# Designing a minibinder against a Chloroflexi tail terminator

The target was the tail terminator from Chloroflexi bacterium ADurb.Bin360.

Target sequence: MPRVTLPEIVDAVADKLRLATVIMPGELVARAFTVQSYDELTEAIQDLPTIQVYPELEQVDANGVTDRTTLKVGTQHAQVVLTIRTFARQRSHLADDMAAAVKCWDMVDKVLEDVSTDCLPFFDLTGIRAFNWTATFTPFQYGNVTYAGVEHTLNLEVY

Starting minibinder: SFDDEELDYIAKALAKVFPGAVEVTPEELDDDDGLVVTVKLSDGDRIRILYDPETDNFSIEFDH

Computed backbone of the complex, before any changes:
């Protein structure tokens, strides 16, 4: 069995998110998220809503010790942490920002929940043994613009 | 702090986001410590949204 690589994990998660749609506040028709993975991150956010999926700079091995080299180990399981940052709209009015962020959260969270209850392999990628996530609603600075949105932190156990 | 017009707008905006919302009640916390919005759903469940103006973060809690 080939060991999964970090780019493969990021792309597998991003591919699931590319299937999602959202009806943003004030809209009647669902539209897709623009999803950018590890190698697709741009200098500016050009479309909204946009999801960026990328790994944390430091990863934690199975013993809770941070070691970036554990992402290349093919003989033992590792902990992988991904950030899923969803940009809903430019930050402006609290009510509209909250509404947009919640809509985006609902659809991203639903994707993760659906994967968690689906048949193996998780994210259609053999080697992911388990995962969990948390979400935080926080503004994001990207370039010179502040955005409203939601950040999911995805913790995966891989081997 | 929030005036009554802002609170009303918040309630209306969030009412459209949650299917089954029958009542949305925004409440400012004492001493400008934040905002709590309670969404009552048609099945009796509640959702609480807690906004912290110092961090500009919010969180969502589900009561079942």
């Amino acid at each position: 069995m080939p060991r999964v690589t970090l780019p493969e994990i990021v792309d597998a998660v991003a591919d699931k998110l590319r299937l999602a749609t959202v009806i943003m506040p004030g809209e009647l028709v669902a539209r897709a998220f623009t999803v950018q993975s590890y190698d697709e991150l741009t200098e500016a956010i050009q479309d909204l809503p946009t999801i960026q999926v990328y790994p944390e700079l430091e990863q934690v091995d199975a013993n809770g010790v941070t070691d970036r080299t554990t992402l290349k180990v093919g003989t033992q399981h590792a902990q992988v942490v991904l950030t899923i940052r969803t940009f809903a709209r430019q930050r402006s009015h609290l009510a509209d920002d909250m509404a947009a962020a919640v809509k985006c959260w609902d659809m991203v969270d639903k994707v993760l929940e659906d994967v968690s209850t689906d048949c193996l392999p998780f994210f259609d990628l053999t080697g992911i043994r388990a995962f969990n996530w948390t979400a935080t609603f926080t503004p994001f600075q990207y370039g010179n613009v502040t955005y409203a949105g939601v950040e999911h932190t995805l913790n995966l156990e891989v081997y | 702090s929030f005036d009554d017009e802002e609170l009303d707008y918040i309630a209306k905006a969030l009412a459209k986001v949650f299917p089954g919302a029958v009542e949305v009640t925004p409440e400012e916390l004492d001493d400008d410590d934040g905002l709590v919005v309670t969404v009552k759903l048609s099945d009796g469940d509640r959702i609480r949204i807690l906004y912290d103006p110092e961090t500009d973060n919010f969180s969502i809690e589900f009561d079942h």

All structures here were modeled, and every binding outcome is a prediction rather than a measurement.

## Design 1: Leu14Ile

Leu14, in the binder's first helix, rested against the target's Met98. The binder with Leu14Ile was predicted to fall far short of the starting design, which remained the parent (the best design so far). It had no reliable docked position. Isoleucine is as hydrophobic as leucine but branches closer to the backbone, so shape probably mattered.

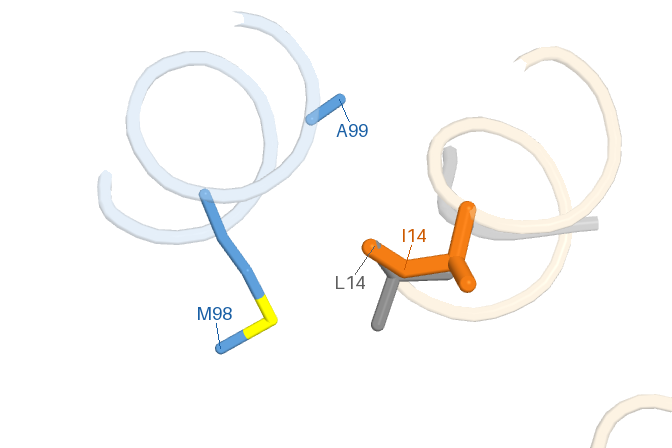
Leu14Ile near the target's Met98 and Ala99, with the old side chain in gray, the new one in orange and target residues in blue. Here and below, any dashes link polar atoms that lie close in one sampled model; a bond that most other predictions lack is treated as absent in the text.

## Design 2: Leu14Trp

Next, the same leucine beside target Met98 became tryptophan. The model estimated that Leu14Trp greatly diminished binding, and the change was dropped. Again the complex was uncertain. A rigid double ring may be too much for a space that suits leucine.

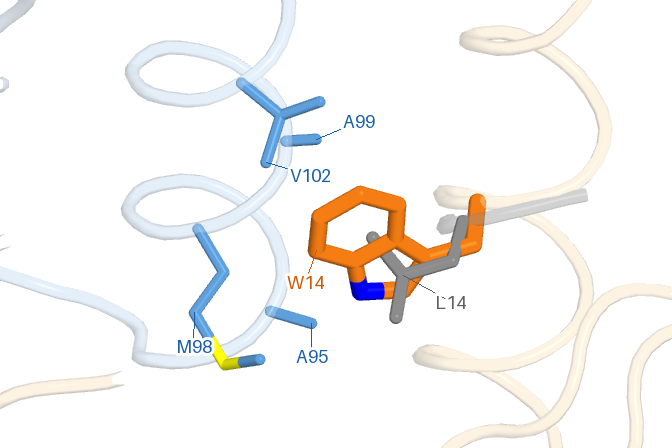
Leu14Trp with the target's Ala95, Met98, Ala99 and Val102.

## Design 3: Phe58Met

Phe58, on the binder's fourth strand, packed against the target's Met98, Ala101, Val102 and Phe137, and made a backbone hydrogen bond with Phe137. Introducing Phe58Met gave looser predicted binding, so the parent stayed.

Methionine kept the backbone bond and the packing on Met98 and Phe137, but missed Ala101 and Val102. Elsewhere, binder Leu14 reached target Ala99, and binder Asn57 stopped packing on target Thr138. A slim chain likely filled this hydrophobic patch less well than a ring.

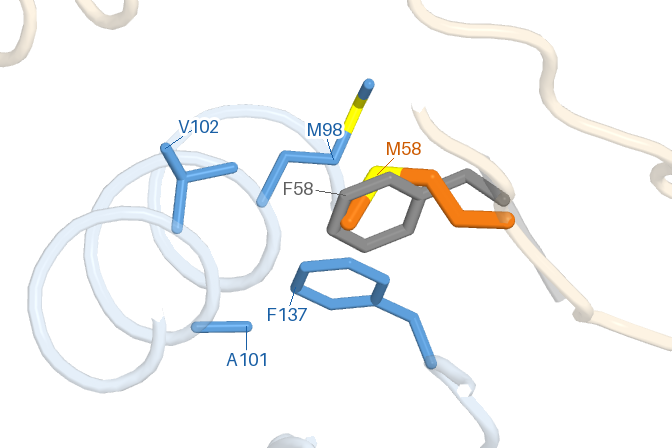
Phe58Met with the target's Met98, Ala101, Val102 and Phe137.

## Design 4: Lys16Gln

Lys16, in the binder's first helix, had no lasting contact with the target. Lys16Gln was expected to improve binding, and this design became the parent.

Glutamine made no steady contact either, and binder Ile60 lost its packing on target Val102, so the contacts do not explain the gain. Removing a positive charge may have acted indirectly.

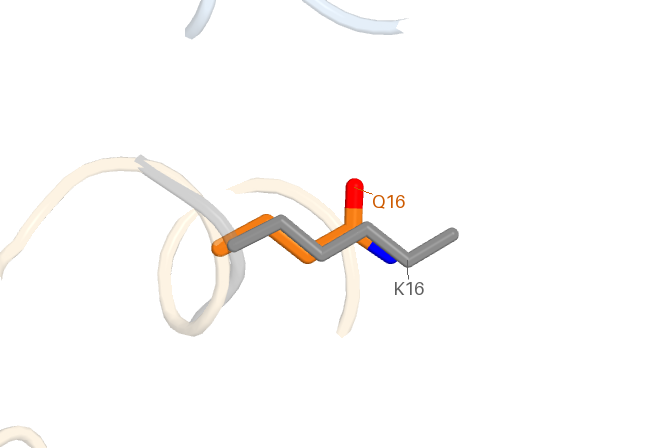
Lys16Gln, with no target residue close enough to be drawn.

## Design 5: Phe58Leu

Leucine replaced the binder ring that lay against target Met98, Ala101, Val102 and Phe137. In the model, Phe58Leu strongly disfavored binding, and it was discarded.

Like methionine, leucine held Met98, Phe137 and the backbone bond but lost Ala101 and Val102. Binder Leu14 picked up target Ala99, and binder Ile60 picked up target Val102 and Trp105, apparently without making up for the missing ring.

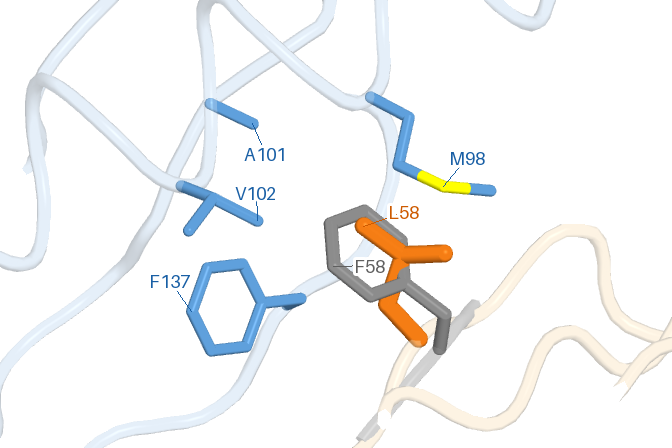
Phe58Leu with the target's Met98, Ala101, Val102 and Phe137.

## Design 6: Tyr51Leu/Phe58Tyr

In the parent, Tyr51 on the third strand touched the target's Leu94 and Met98, while Phe58 covered the neighboring patch out to target Phe137. The binder with Tyr51Leu/Phe58Tyr was predicted to underperform the parent badly, and neither change was kept.

No dependable binding arrangement emerged. One change removed a ring and the other brought a hydroxyl to a greasy surface. Either could have been responsible.

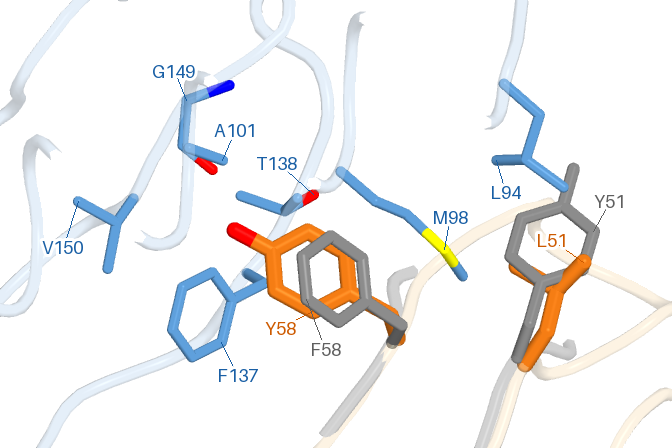
Tyr51Leu/Phe58Tyr laid onto the parent's pose, with target residues including Leu94, Met98, Ala101 and Phe137.

## Design 7: Tyr51His

This time the binder's Tyr51, against target Leu94 and Met98, changed alone. The model estimated that Tyr51His reduced binding, so tyrosine stayed. Histidine touched the same residues, leaving no lost contact to blame. Its smaller, more polar ring may have covered them less well.

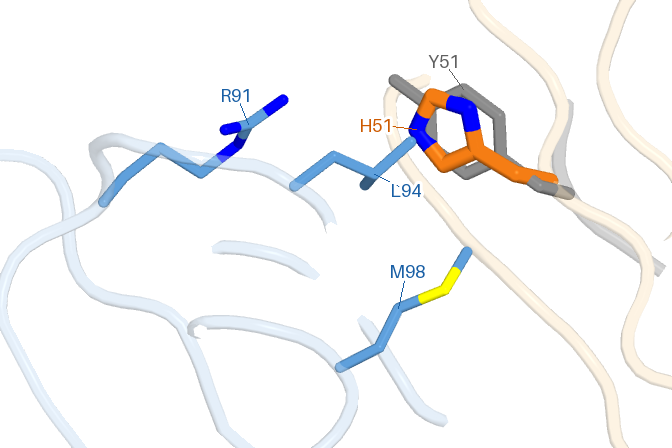
Tyr51His with the target's Arg91, Leu94 and Met98.

## Design 8: Tyr51Phe

Tyr51Phe removed only the hydroxyl from the binder ring beside target Leu94 and Met98. Predicted binding became much looser, and the parent was retained.

Phenylalanine kept those contacts, so they do not account for the drop. Since histidine cost less, a polar group on the ring may be useful here, perhaps facing water or supporting the binder's own fold.

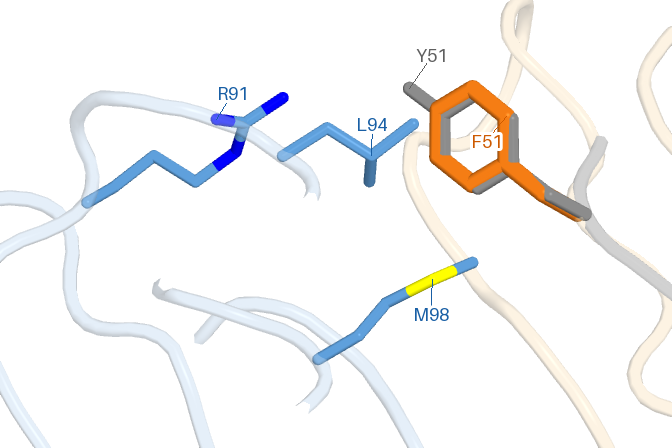
Tyr51Phe with the target's Arg91, Leu94 and Met98.

## Design 9: Phe58Arg

Arginine took the place of binder Phe58, which lay between the target's Met98 helix and Phe137 strand. Phe58Arg was expected to weaken binding severely and was set aside. The model could not place the binder with confidence. Burying a charge among nonpolar side chains means stripping away its water, a likely source of the penalty.

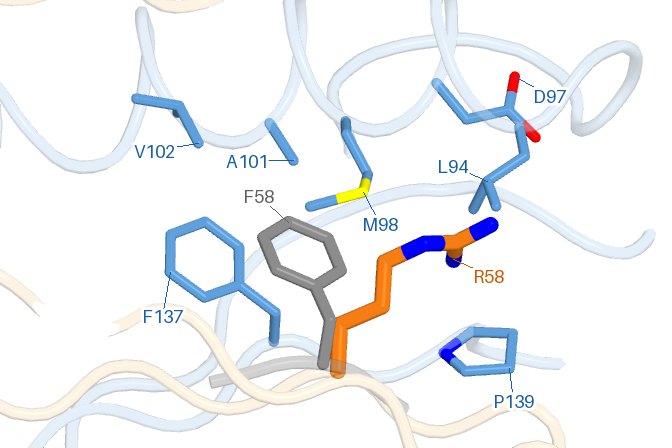
Phe58Arg with target residues including Asp97, Met98, Ala101, Val102 and Phe137.

## Design 10: Val17Ile

Val17, in the binder's first helix, packed against the target's Ala99, Val102 and Lys103. Val17Ile heavily disfavored binding in the prediction, so valine remained. Isoleucine touched the same residues, and the contacts alone give no reason for the loss. The fit may be too snug for even one extra carbon.

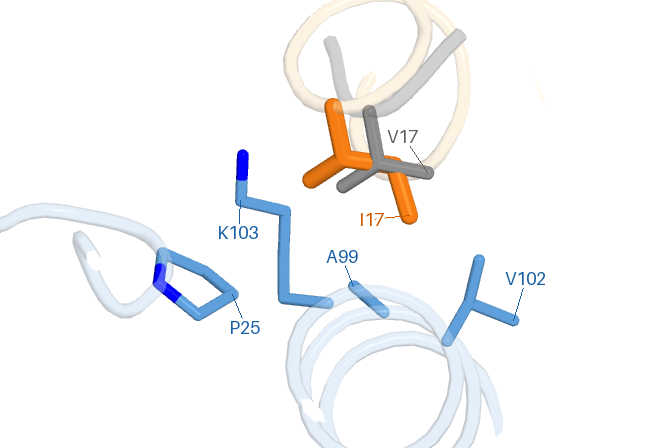
Val17Ile with the target's Pro25, Ala99, Val102 and Lys103.

## Design 11: Phe58Met

Phe58Met returned, now on the parent carrying Gln16, where Phe58 still touched target Met98, Ala101, Val102 and Phe137. This binder was predicted to trail the parent by a wide margin and was not kept.

As before, methionine preserved Met98, Phe137 and the backbone bond while giving up Ala101 and Val102. Binder Tyr51 also came away from target Met98. The repeat supported the idea that the ring's breadth mattered.

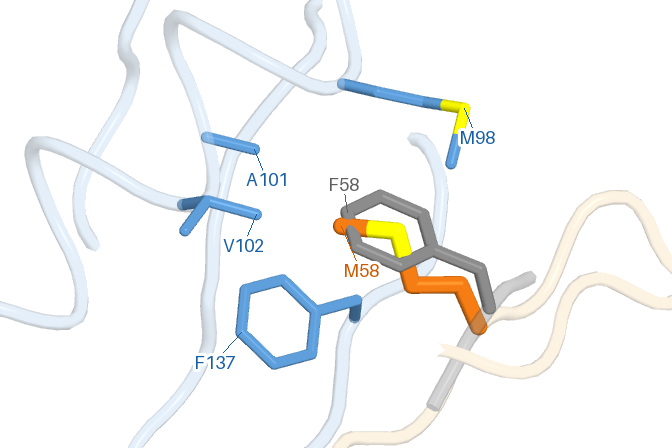
Phe58Met with the target's Met98, Ala101, Val102 and Phe137.

## Design 12: Leu35Trp

Leu35, on the binder's second strand, only grazed the target's Leu94. The model estimated that Leu35Trp sharply diminished binding, and the parent stood. A larger side chain can sometimes close a gap, but this design had no convincing docked position. Tryptophan may have crowded the interface or the binder's own core.

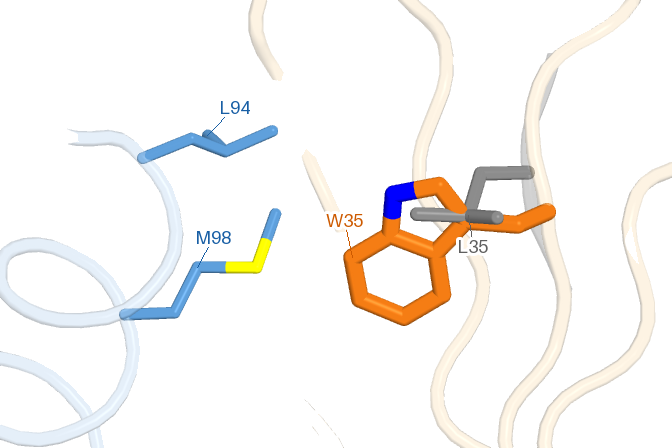
Leu35Trp with the target's Leu94 and Met98.

## Design 13: Val17His

Histidine replaced binder Val17, which sat against target Ala99, Val102 and Lys103. With Val17His, the model foresaw far looser binding, and the change was dropped. The binder's placement became uncertain. Histidine is both larger and more polar than valine, and together with the isoleucine result this suggested a site with little spare room.

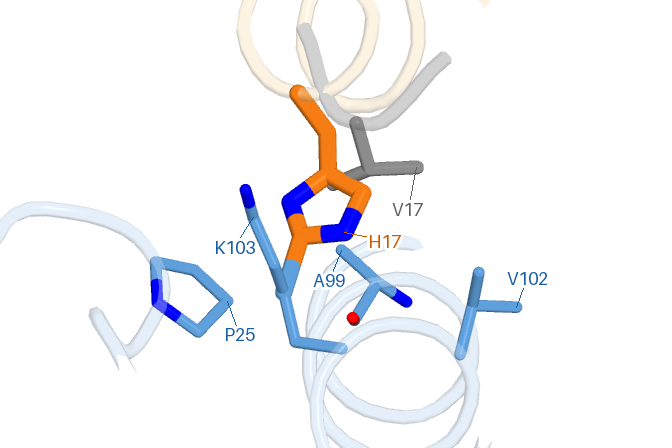
Val17His with the target's Pro25, Ala99, Val102 and Lys103.

## Design 14: Phe58Asp

Aspartate was tried in place of the binder's ring on target Met98, Ala101, Val102 and Phe137. Phe58Asp was expected to weaken binding greatly, so phenylalanine stayed. No trustworthy complex formed in the model. A short, charged side chain would leave the patch unfilled and be costly to bury, and neither sign of charge had suited it.

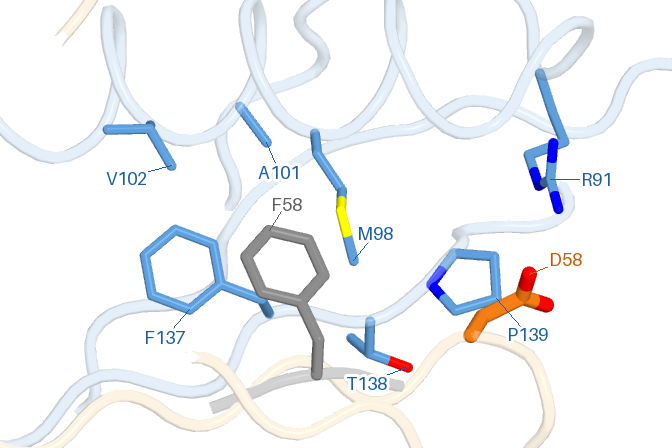
Phe58Asp laid onto the parent's pose, with target residues including Met98, Ala101, Val102 and Phe137.

## Design 15: Asn57Ser

Asn57, on the binder's fourth strand, packed against the target's Thr138 and formed a hydrogen bond with it. Asn57Ser favored binding in the model and joined Gln16 in the new parent.

Serine kept the packing but not the hydrogen bond, so the contacts offer no clear reason for the gain. An exposed hydrogen bond competes with water and can be worth little, and the smaller residue may have sat more easily between the strands.

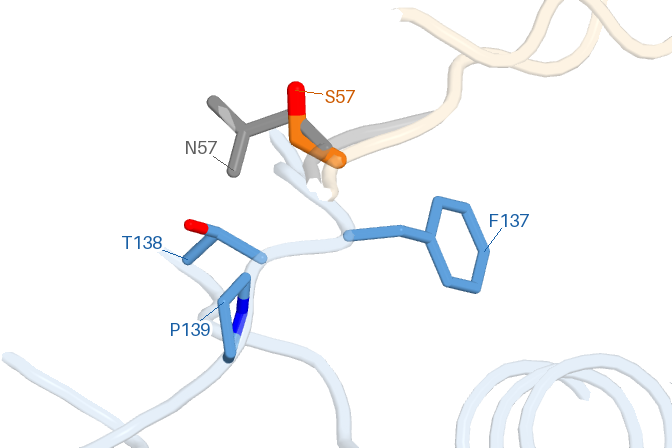
Asn57Ser with the target's Phe137, Thr138 and Pro139.

## Design 16: Tyr9Phe/Ala13Gly

Both positions lay in the binder's first helix. Tyr9 packed against the target's Ala95 and Asp96 and hydrogen-bonded to Asp96, while Ala13 touched Ala95. The binder with Tyr9Phe/Ala13Gly was predicted to do far worse than the parent, and both changes were discarded.

Phe9 kept the packing without the hydrogen bond, and Gly13 had no steady contact with the target. Glycine also tends to destabilize helices, but the effects of the two changes could not be separated.

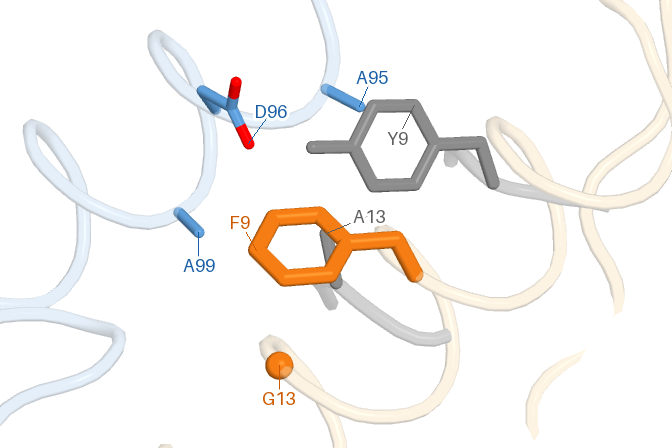
Tyr9Phe/Ala13Gly with the target's Ala95, Asp96 and Ala99.

## Design 17: Leu14Phe

The binder's Leu14, still resting on target Met98, became phenylalanine. The model estimated that Leu14Phe cut binding substantially, so leucine was retained. The ring still reached Met98 but found no new partner. With isoleucine and tryptophan also faring poorly, the site appeared to need leucine's particular shape as well as its hydrophobicity.

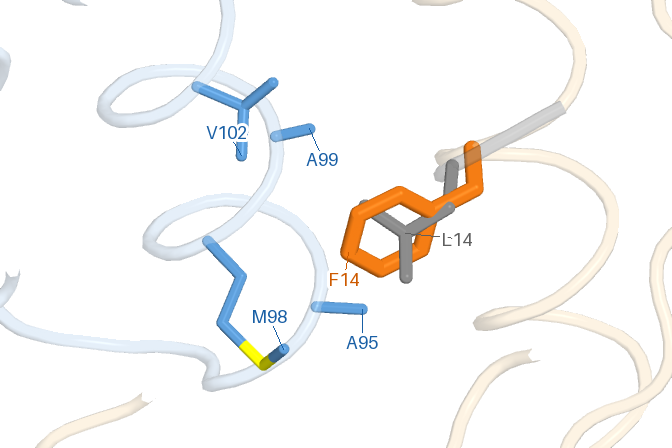
Leu14Phe with the target's Ala95, Met98, Ala99 and Val102.

## Design 18: Ala13Leu

The binder's Ala13 touched only the target's Ala95. Introducing Ala13Leu loosened predicted binding, and the parent was unchanged.

Leucine kept Ala95 and extended to target Asp96 and Ala99, so touching more of the target did not help. Alanine probably let the two helices sit close together, whereas leucine may have wedged them apart.

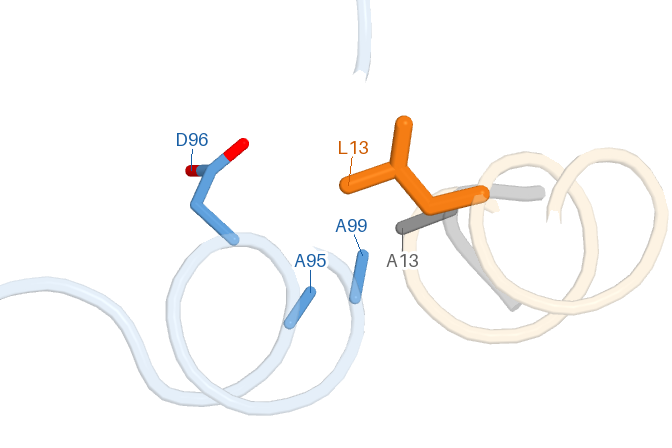
Ala13Leu with the target's Ala95, Asp96 and Ala99.

## Design 19: Tyr9Glu/Ala15Lys

In the binder's first helix, Tyr9 lay against target Ala95 and hydrogen-bonded to target Asp96, while Ala15 had no lasting target contact. Tyr9Glu/Ala15Lys was expected to improve binding, and both changes were carried forward.

Glu9 merely brushed Ala95 and lost Asp96, Lys15 made no steady contact, and binder Ile10 gained packing on target Leu94. The helix may have settled slightly differently, but neither change can be credited alone. The hydrogen bond to Asp96 was dispensable, at least in this combination.

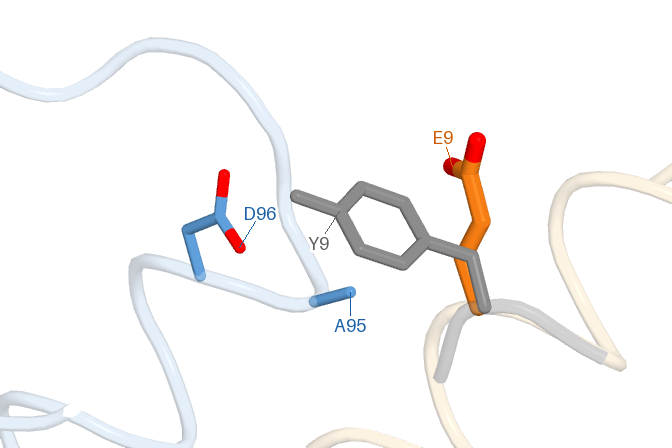
Tyr9Glu with the target's Ala95 and Asp96.

## What this target wants from a binder

The best design carried Tyr9Glu/Ala15Lys/Lys16Gln/Asn57Ser. It was predicted to bind far better than the starting design, with a confidently modeled interface.

Final minibinder: SFDDEELDEIAKALKQVFPGAVEVTPEELDDDDGLVVTVKLSDGDRIRILYDPETDSFSIEFDH

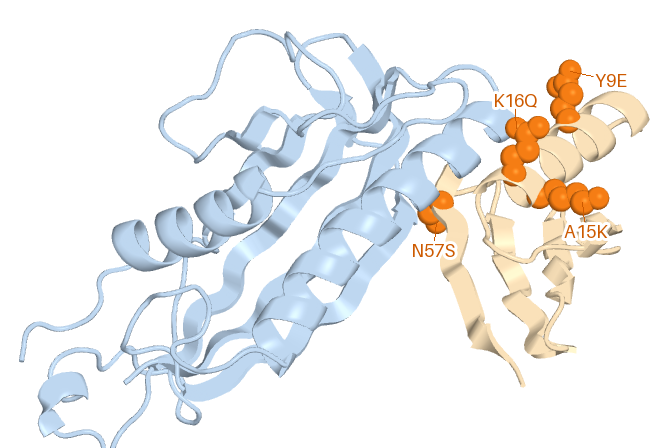
The whole final complex, with the target in pale blue, the binder in pale orange and the side chains that differ from the start as orange spheres.

The predictions favored a closely fitted, mostly hydrophobic surface against the target's helix from Leu94 to Trp105 and its strand at Phe137. At binder position 58 they favored phenylalanine, which spanned target Met98, Ala101, Val102 and Phe137 while pairing its backbone with Phe137. Nonaromatic replacements lost part of that packing, and charged ones lost a reliable pose altogether.

Along the binder's helix, the model preferred a small alanine at 13 against target Ala95, leucine at 14 against Met98, and compact valine at 17 against Ala99, Val102 and Lys103. At binder position 51, beside target Leu94, it preferred tyrosine with its hydroxyl intact.

Other contacts persisted without being tested. Binder Phe2 and Ile10 covered target Leu94, with Ile10 also on Ala95. Binder Phe18, Ile60 and Phe62 met target Val102, Phe137 and Trp105, respectively, and binder Asp56 formed a salt bridge with target Arg91 and packed on Pro139.

The predictions argued against extra bulk at binder positions 13, 14, 17 and 35, and against assuming that similar hydrophobic residues are interchangeable. They favored keeping the center intact and placing polar residues at the rim or away from the target: Gln16, Ser57, and Glu9 together with Lys15. Those gains came despite the loss of hydrogen bonds to target Thr138 and Asp96, so a contact at the edge was not always worth preserving.